# A nanobody against a Zobellviridae coil containing protein

The surface this nanobody covers is largely helical, with strands and short loops alongside, and it mixes hydrophobic side chains with polar and charged ones. It belongs to a coil containing protein from unclassified Zobellviridae.

Target sequence, possibly one domain of the protein: MNIEELVAAISEKKSACRQLDKLIINIETEKVVKIAGAGGYYSHSYHDDGMVDAQLQLLRLHRHELQRDLDSLLKKQETLNLLLSGEGL

Starting binder sequence: ELQLVESGGGLVQAGGSLTVSCAASGFLSSESVMGWSRQAPGKERELVAMIAYEGRAYYADTVEGRFTISRDNAKNTLYLQMNSLKPEDTAMYYCVAADFSFSGRRGSYSLYWGQGTQVTVSG

Computed backbone of the complex, before any changes:
């Protein structure tokens, strides 16, 4: 992975994390099932406590995986920055 | 837009096996997660299994050891292999996906649900 690819991957992962956090907060606050419609907008919402819990469990596990990936990318960036500083004397 | 279409449901005898599939029409990123939920008559929906893009899987206690979730990222297809089926596994099975889509300068996270496929276990 080159530097340009690493920077783009970090930016994309940060954006995914932010948007997933928004979705999780919306579901926690509204306590409704969310279903995406055409163009990515939610077209249907309803109360179903079991399904709200299923959605949140799925999204929270996924959010944890995204954070692991972001931390790994940030560690790679830190390592690369140290190497470039040492080379630049 | 992403659409999810389930197939492979049907009638099976108790103790039997069945595989249900979910085809995704469109792009699913490496940030996506897919899963199966089910709803039996008169019951609330429950999450049955889910799988990350890299293949890490999670199962509900009621199906662990009997069901196996998998995804083929090249085909954008999700599978649920169901073994040792019981009458209480009778339900409508729904495919679910969560993914990040980046359009222009903005990205969003979205949830997608399929229409379901019926699994009926007699016996």

Numbering runs sequentially along each chain rather than following an antibody scheme. Every structure, and every gain, loss or tie in binding, is a computed estimate rather than a measurement.

## The binder's CDR3 and CDR2 loops

In trial 1, the predicted effect of Y109N on binding is detrimental. A small amide replaces an aromatic ring in CDR3. Neither the start nor this variant can be placed reliably on the target, so contacts offer no explanation.

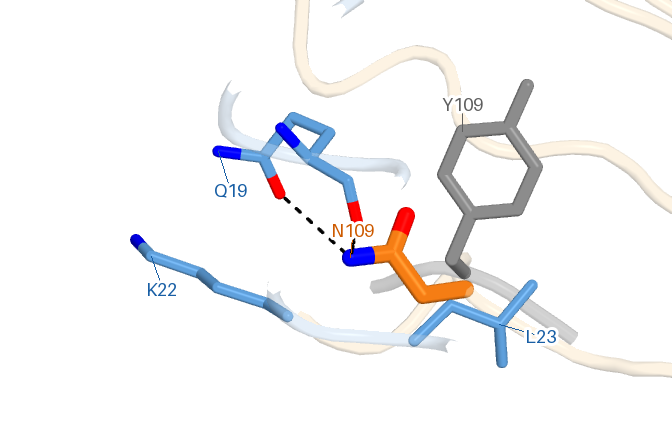
Y109N near target Gln19, Lys22 and Leu23, with the old binder overlaid on the new pose, the old side chain gray, the new one orange and target residues blue. The close-ups each come from a single predicted structure, whose polar contacts are dashed; the text goes by what most predictions agree on, which may be fewer bonds.

The R56I+Y109K variant in trial 2 is predicted to engage the target less strongly than the start does. CDR2 loses a positive charge while CDR3 gains one. The pose remains uncertain, and the two effects cannot be separated.

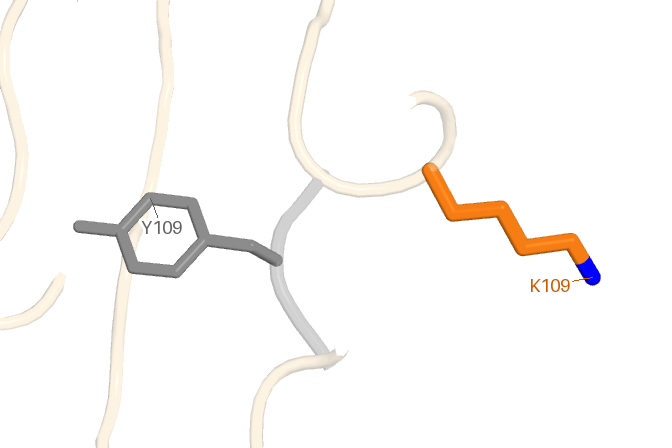
Y109K, with the old binder overlaid on the new pose and no target residue near enough to draw.

Swap in L111F, as in trial 3, and the modelled binding is about the same as the start's. The new CDR3 ring rests against target Gln55 and Leu58, but there is no dependable view of the leucine for comparison. The start remains the best design so far.

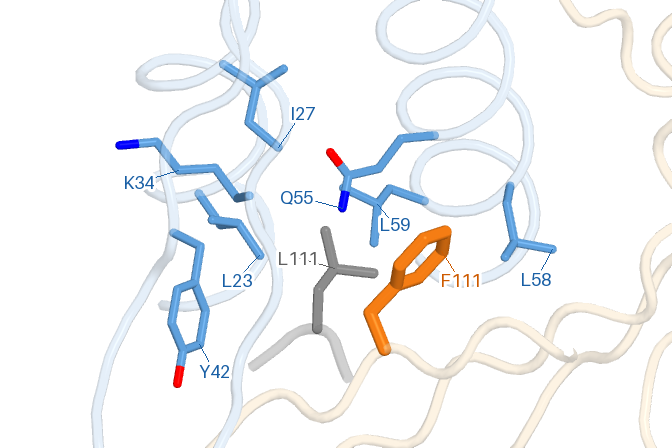
L111F among target residues including Tyr42, Gln55, Leu58 and Leu59.

In trial 4, G107H+Y109S leaves the binder's predicted hold looser. CDR3 gains bulk at one position and loses its tyrosine ring at another. Without a trustworthy pose, the cause stays open.

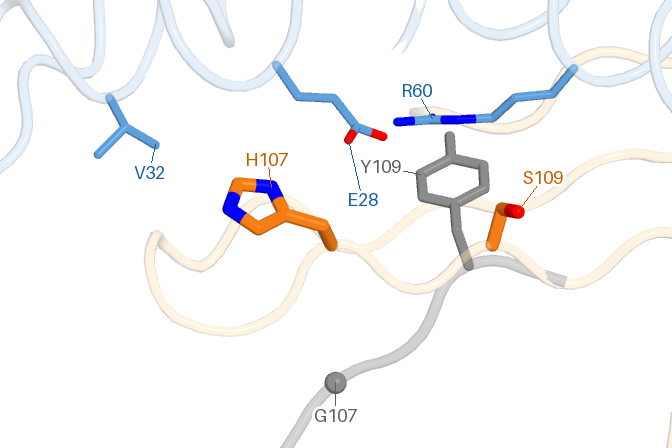
G107H+Y109S near target Glu28, Val32 and Arg60, with the old binder overlaid on the new pose.

R105G, in trial 5, strengthens computed binding. Binder Gly105 makes no consistent contact with the target, so the benefit may be indirect: removing a long, charged side chain could let CDR3 settle more easily. This becomes the best design so far.

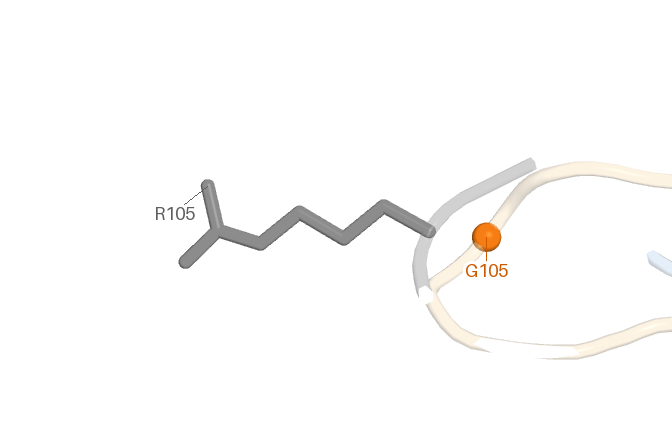
R105G, with no target residue close enough to show.

## Binder positions facing the target's helices

When introduced in trial 6, G35F+R56H greatly impairs predicted binding. Beforehand, CDR1 Gly35 just grazes target Leu58, while CDR2 Arg56 forms a salt bridge with target Glu65, despite the like charge of target Arg68 nearby. The variant has no reliable pose. Crowding by phenylalanine and loss of the charge pair are both plausible causes.

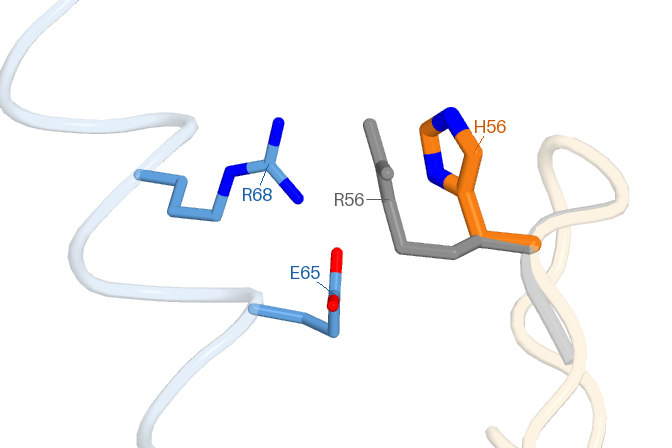
R56H beside target Glu65 and Arg68, with the variant overlaid on the earlier pose.

The computed effect of A98L+Y109I in trial 7 is unfavorable. Binder Ala98 lightly brushes target Leu58 and Leu59. Binder Tyr109 lies against target Ala16, Gln19, Leu20 and Leu23 and hydrogen-bonds to His62. The new contacts are uncertain, but leucine may be too large, and isoleucine's side chain cannot form a hydrogen bond.

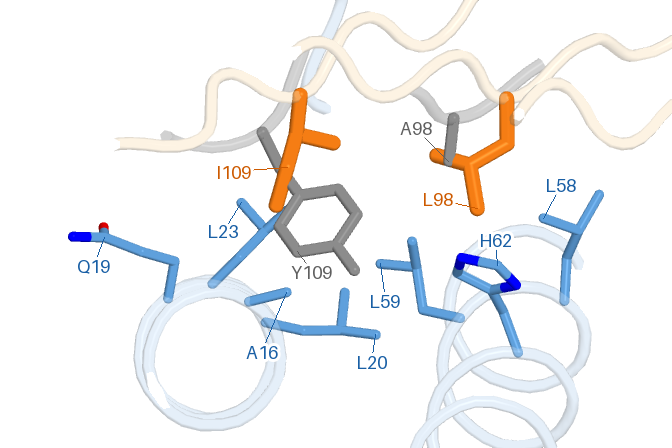
A98L+Y109I with target residues including Leu20, Leu23, Leu58, Leu59 and His62.

The R56G variant of trial 8 is expected to engage the target less strongly than the best design so far. Its placement is unresolved, but glycine has no side chain to pack or pair with target Glu65, which probably accounts for the loss.

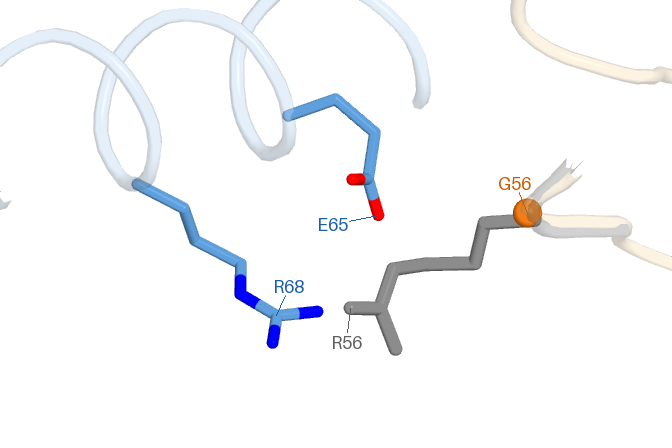
R56G near target Glu65 and Arg68, with the variant overlaid on the earlier pose.

Swap in R56Q for trial 9 and the nanobody ends up a weaker binder in the prediction. Glutamine is fairly long and polar, but neutral. No dependable pose emerges, though the result suggests that polarity alone cannot replace the salt bridge to target Glu65.

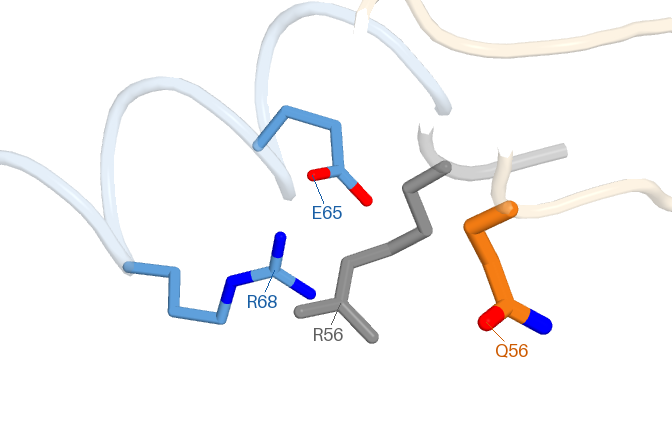
R56Q beside target Glu65 and Arg68.

In trial 10, R56W leaves the modelled grip looser. An indole ring could in principle stack against target Arg68, but no settled pose supports that here. Extra surface apparently does not make up for the missing charge.

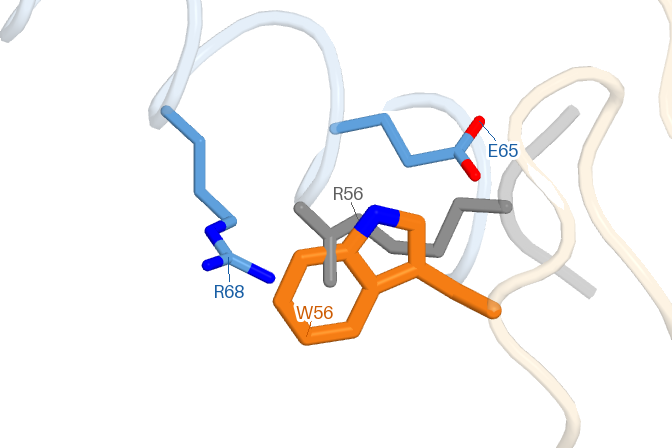
R56W beside target Glu65 and Arg68.

R56Y, in trial 11, sharply weakens predicted binding, again with no clear placement. Every replacement tried for binder Arg56 gives up its firm positive charge, consistent with a need to pair with target Glu65. The contacts do not explain why tyrosine fares especially badly.

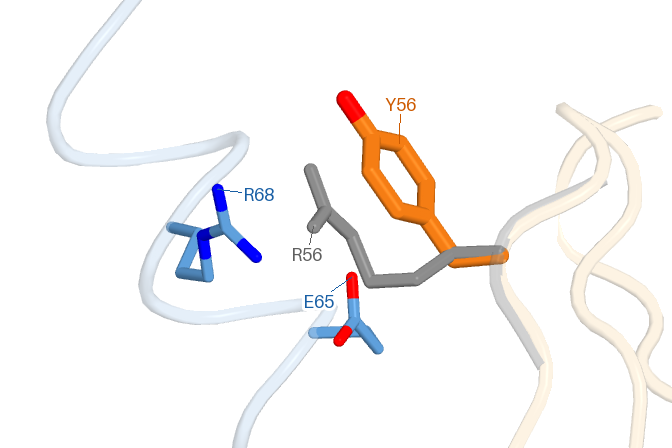
R56Y near target Glu65 and Arg68, with the variant overlaid on the earlier pose.

Introduced in trial 12, Y109H+S110M impairs computed binding. Histidine offers less hydrophobic surface than tyrosine to target Leu20 and Leu23, while methionine replaces a serine that only skims target Ala36. The variant's contacts are unresolved, and either change could be responsible. The best design so far still carries R105G alone.

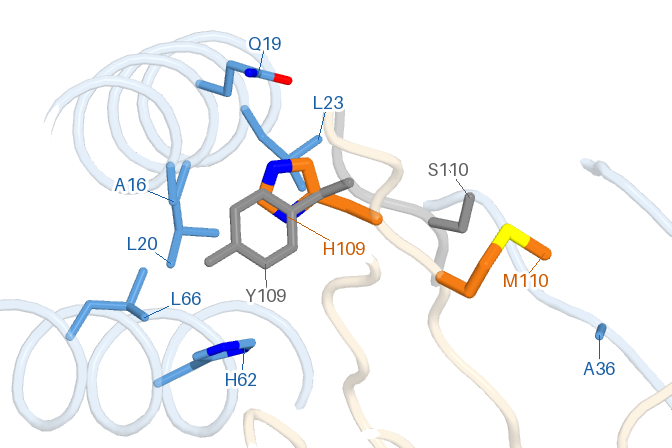
Y109H+S110M with target residues including Leu20, Leu23, Ala36 and His62.

## CDR3 between the target's helices and strands

In trial 13, the predicted effect of G107L is strongly favorable. Binder Gly107 hardly reaches target Ser15 and Gln19, whereas Leu107 packs against Gln19 and Leu20. Its backbone also hydrogen-bonds to target Gln19 and to the backbone of target Gly39.

The whole pose shifts. Binder Glu31 gives up a salt bridge with target Lys13, escapes the like charge of target Glu12 and meets target His62. Binder Val33 gains contact with target Leu61, binder Glu1 leaves target Ala38, and binder Glu44 approaches the like-charged target Asp49. Leucine may anchor CDR3 in a better-fitting arrangement, and the change is carried forward.

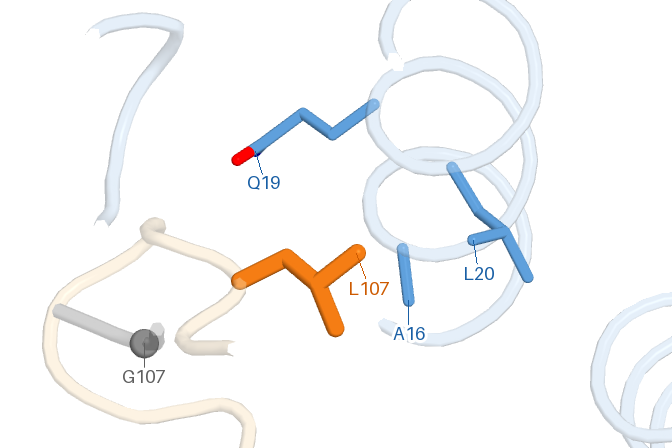
G107L with target Ala16, Gln19 and Leu20, the old binder overlaid on the new pose.

The F102Y+L111W variant in trial 14 is predicted to engage the target more strongly than the best design so far. Binder Phe102 contacts target Glu12, Ser15 and Ala16; Tyr102 keeps Ala16, reaches Leu66 and hydrogen-bonds to His62. Binder Trp111 retains leucine's backbone hydrogen bond with target Ile35 and its packing against Ile35 and Gln55, and extends over Met51, Ala54 and Leu58.

Some packing is lost: binder Ala98, Leu107 and Trp113 part from target Leu58, Leu20 and Ala54, respectively. The added hydrogen bond, the broader ring or both may outweigh this, but neither change is tested alone. Both are kept.

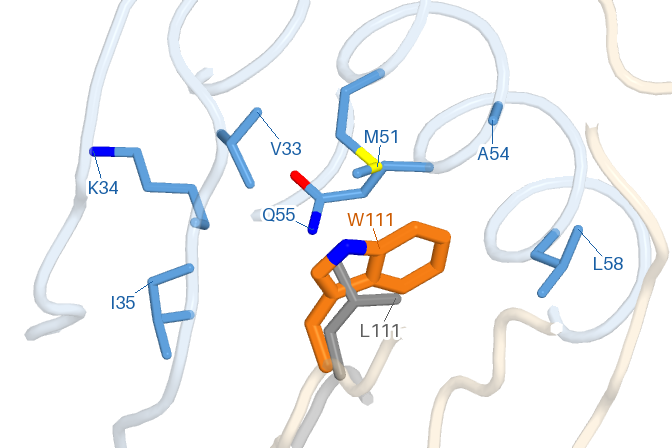
L111W among target residues including Ile35, Met51, Ala54, Gln55 and Leu58.

Swap in G105L+Y109P for trial 15 and predicted binding ends up weaker. In the current pose, the backbone of binder Gly105 hydrogen-bonds to target Gln19, which Leu105 merely grazes. Binder Tyr109 now lies against target Leu23, Lys34, Tyr42 and Leu59, with hydrogen bonds to Gln55 and the backbones of Lys34 and Gly37. Pro109 keeps only the Leu23 contact.

Binder Leu107 and Trp111 gain packing on target Leu20 and Leu59 but lose their backbone bonds to Gly39 and Ile35, and binder Arg106 also leaves Gly39. Proline lacks a backbone NH and could disrupt this pairing along the strand, although Leu105 may contribute too.

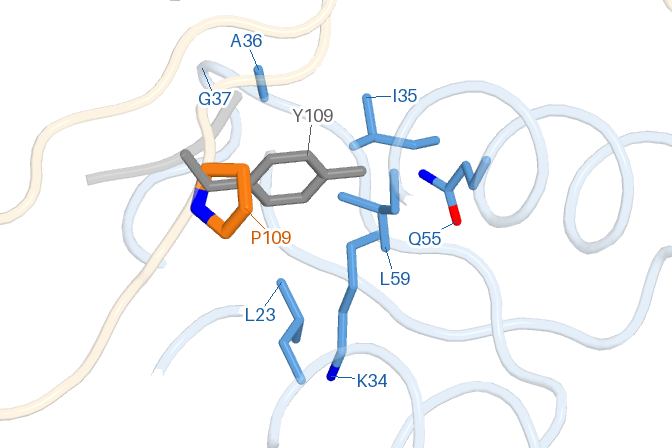
Y109P with target residues including Leu23, Lys34, Ile35, Gly37 and Gln55.

## The helix face around target Leu58 and His62

In trial 16, M50Q leaves the predicted hold about as it was. CDR2 Met50 touches target Gln57, Leu58 and Leu61, and glutamine keeps Gln57 and Leu61. Binder Ala98 picks up target Leu58, while binder Trp111 loses target Ala54. A polar side chain of similar length seems tolerated, but the change is not carried forward.

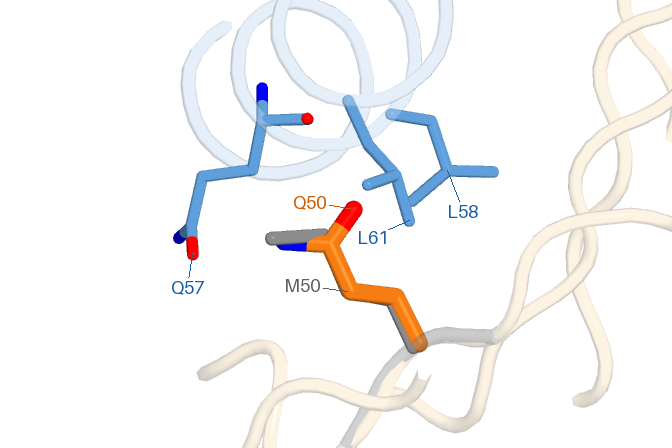
M50Q beside target Gln57, Leu58 and Leu61.

F100L, in trial 17, weakens modelled binding. Both side chains contact target Leu59 and His62, so the visible differences lie elsewhere. Binder Tyr102 trades its hydrogen bond to target His62 for one to Ser15 and touches Glu12. Binder Ala98 gains target Leu58, but binder Ala52 and Arg56 lose packing on target Leu61 and Arg68. The phenylalanine ring may help hold the surrounding interface in position.

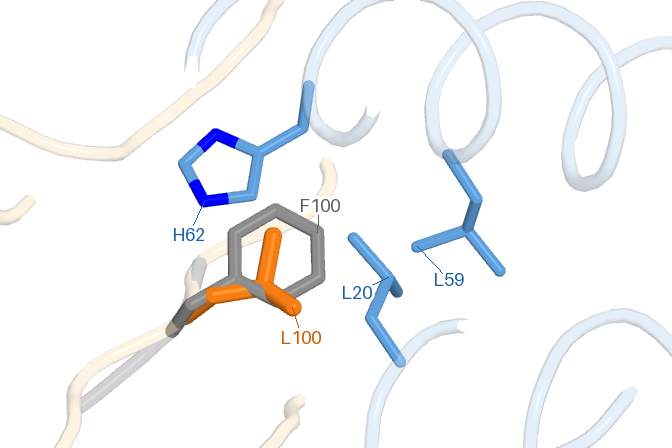
F100L beside target Leu20, Leu59 and His62.

## The whole interface

The best design overall carries F102Y+R105G+G107L+L111W and is predicted to bind far better than the start, with a confidently modelled interface.

Its sequence: ELQLVESGGGLVQAGGSLTVSCAASGFLSSESVMGWSRQAPGKERELVAMIAYEGRAYYADTVEGRFTISRDNAKNTLYLQMNSLKPEDTAMYYCVAADFSYSGGRLSYSWYWGQGTQVTVSG

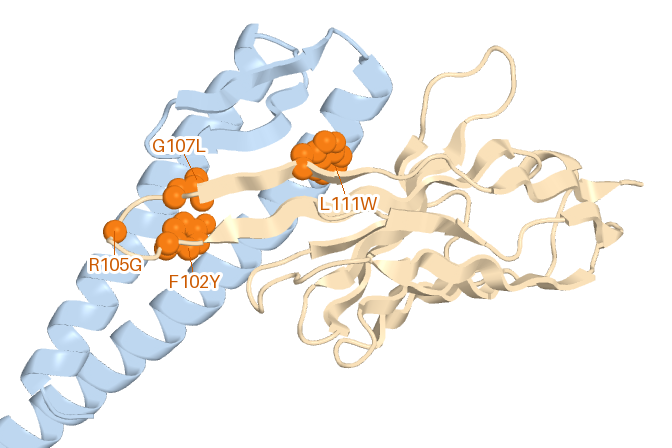
The final complex, with the target pale blue, the binder pale orange and side chains that differ from the start as orange spheres.

The predictions favor a CDR3 that packs against the target's helices while pairing its backbone with target Ile35, Gly37 and Gly39. Binder Leu107, Tyr109 and Trp111 do both jobs, with the clearest single-change evidence for leucine at 107. Glycine is preferred to arginine at binder position 105, and phenylalanine to leucine at 100. A hydrogen-bonding tyrosine at 102 and a broad tryptophan at 111 are supported as a pair.

Outside CDR3, the predictions favor a positively charged arginine at binder position 56, opposite target Glu65, while position 50 accepts methionine or glutamine. They argue against neutral replacements for binder Arg56, shrinking Phe100, or giving up Tyr109, since every variant lacking that tyrosine fares worse, whether it is changed alone or with another residue.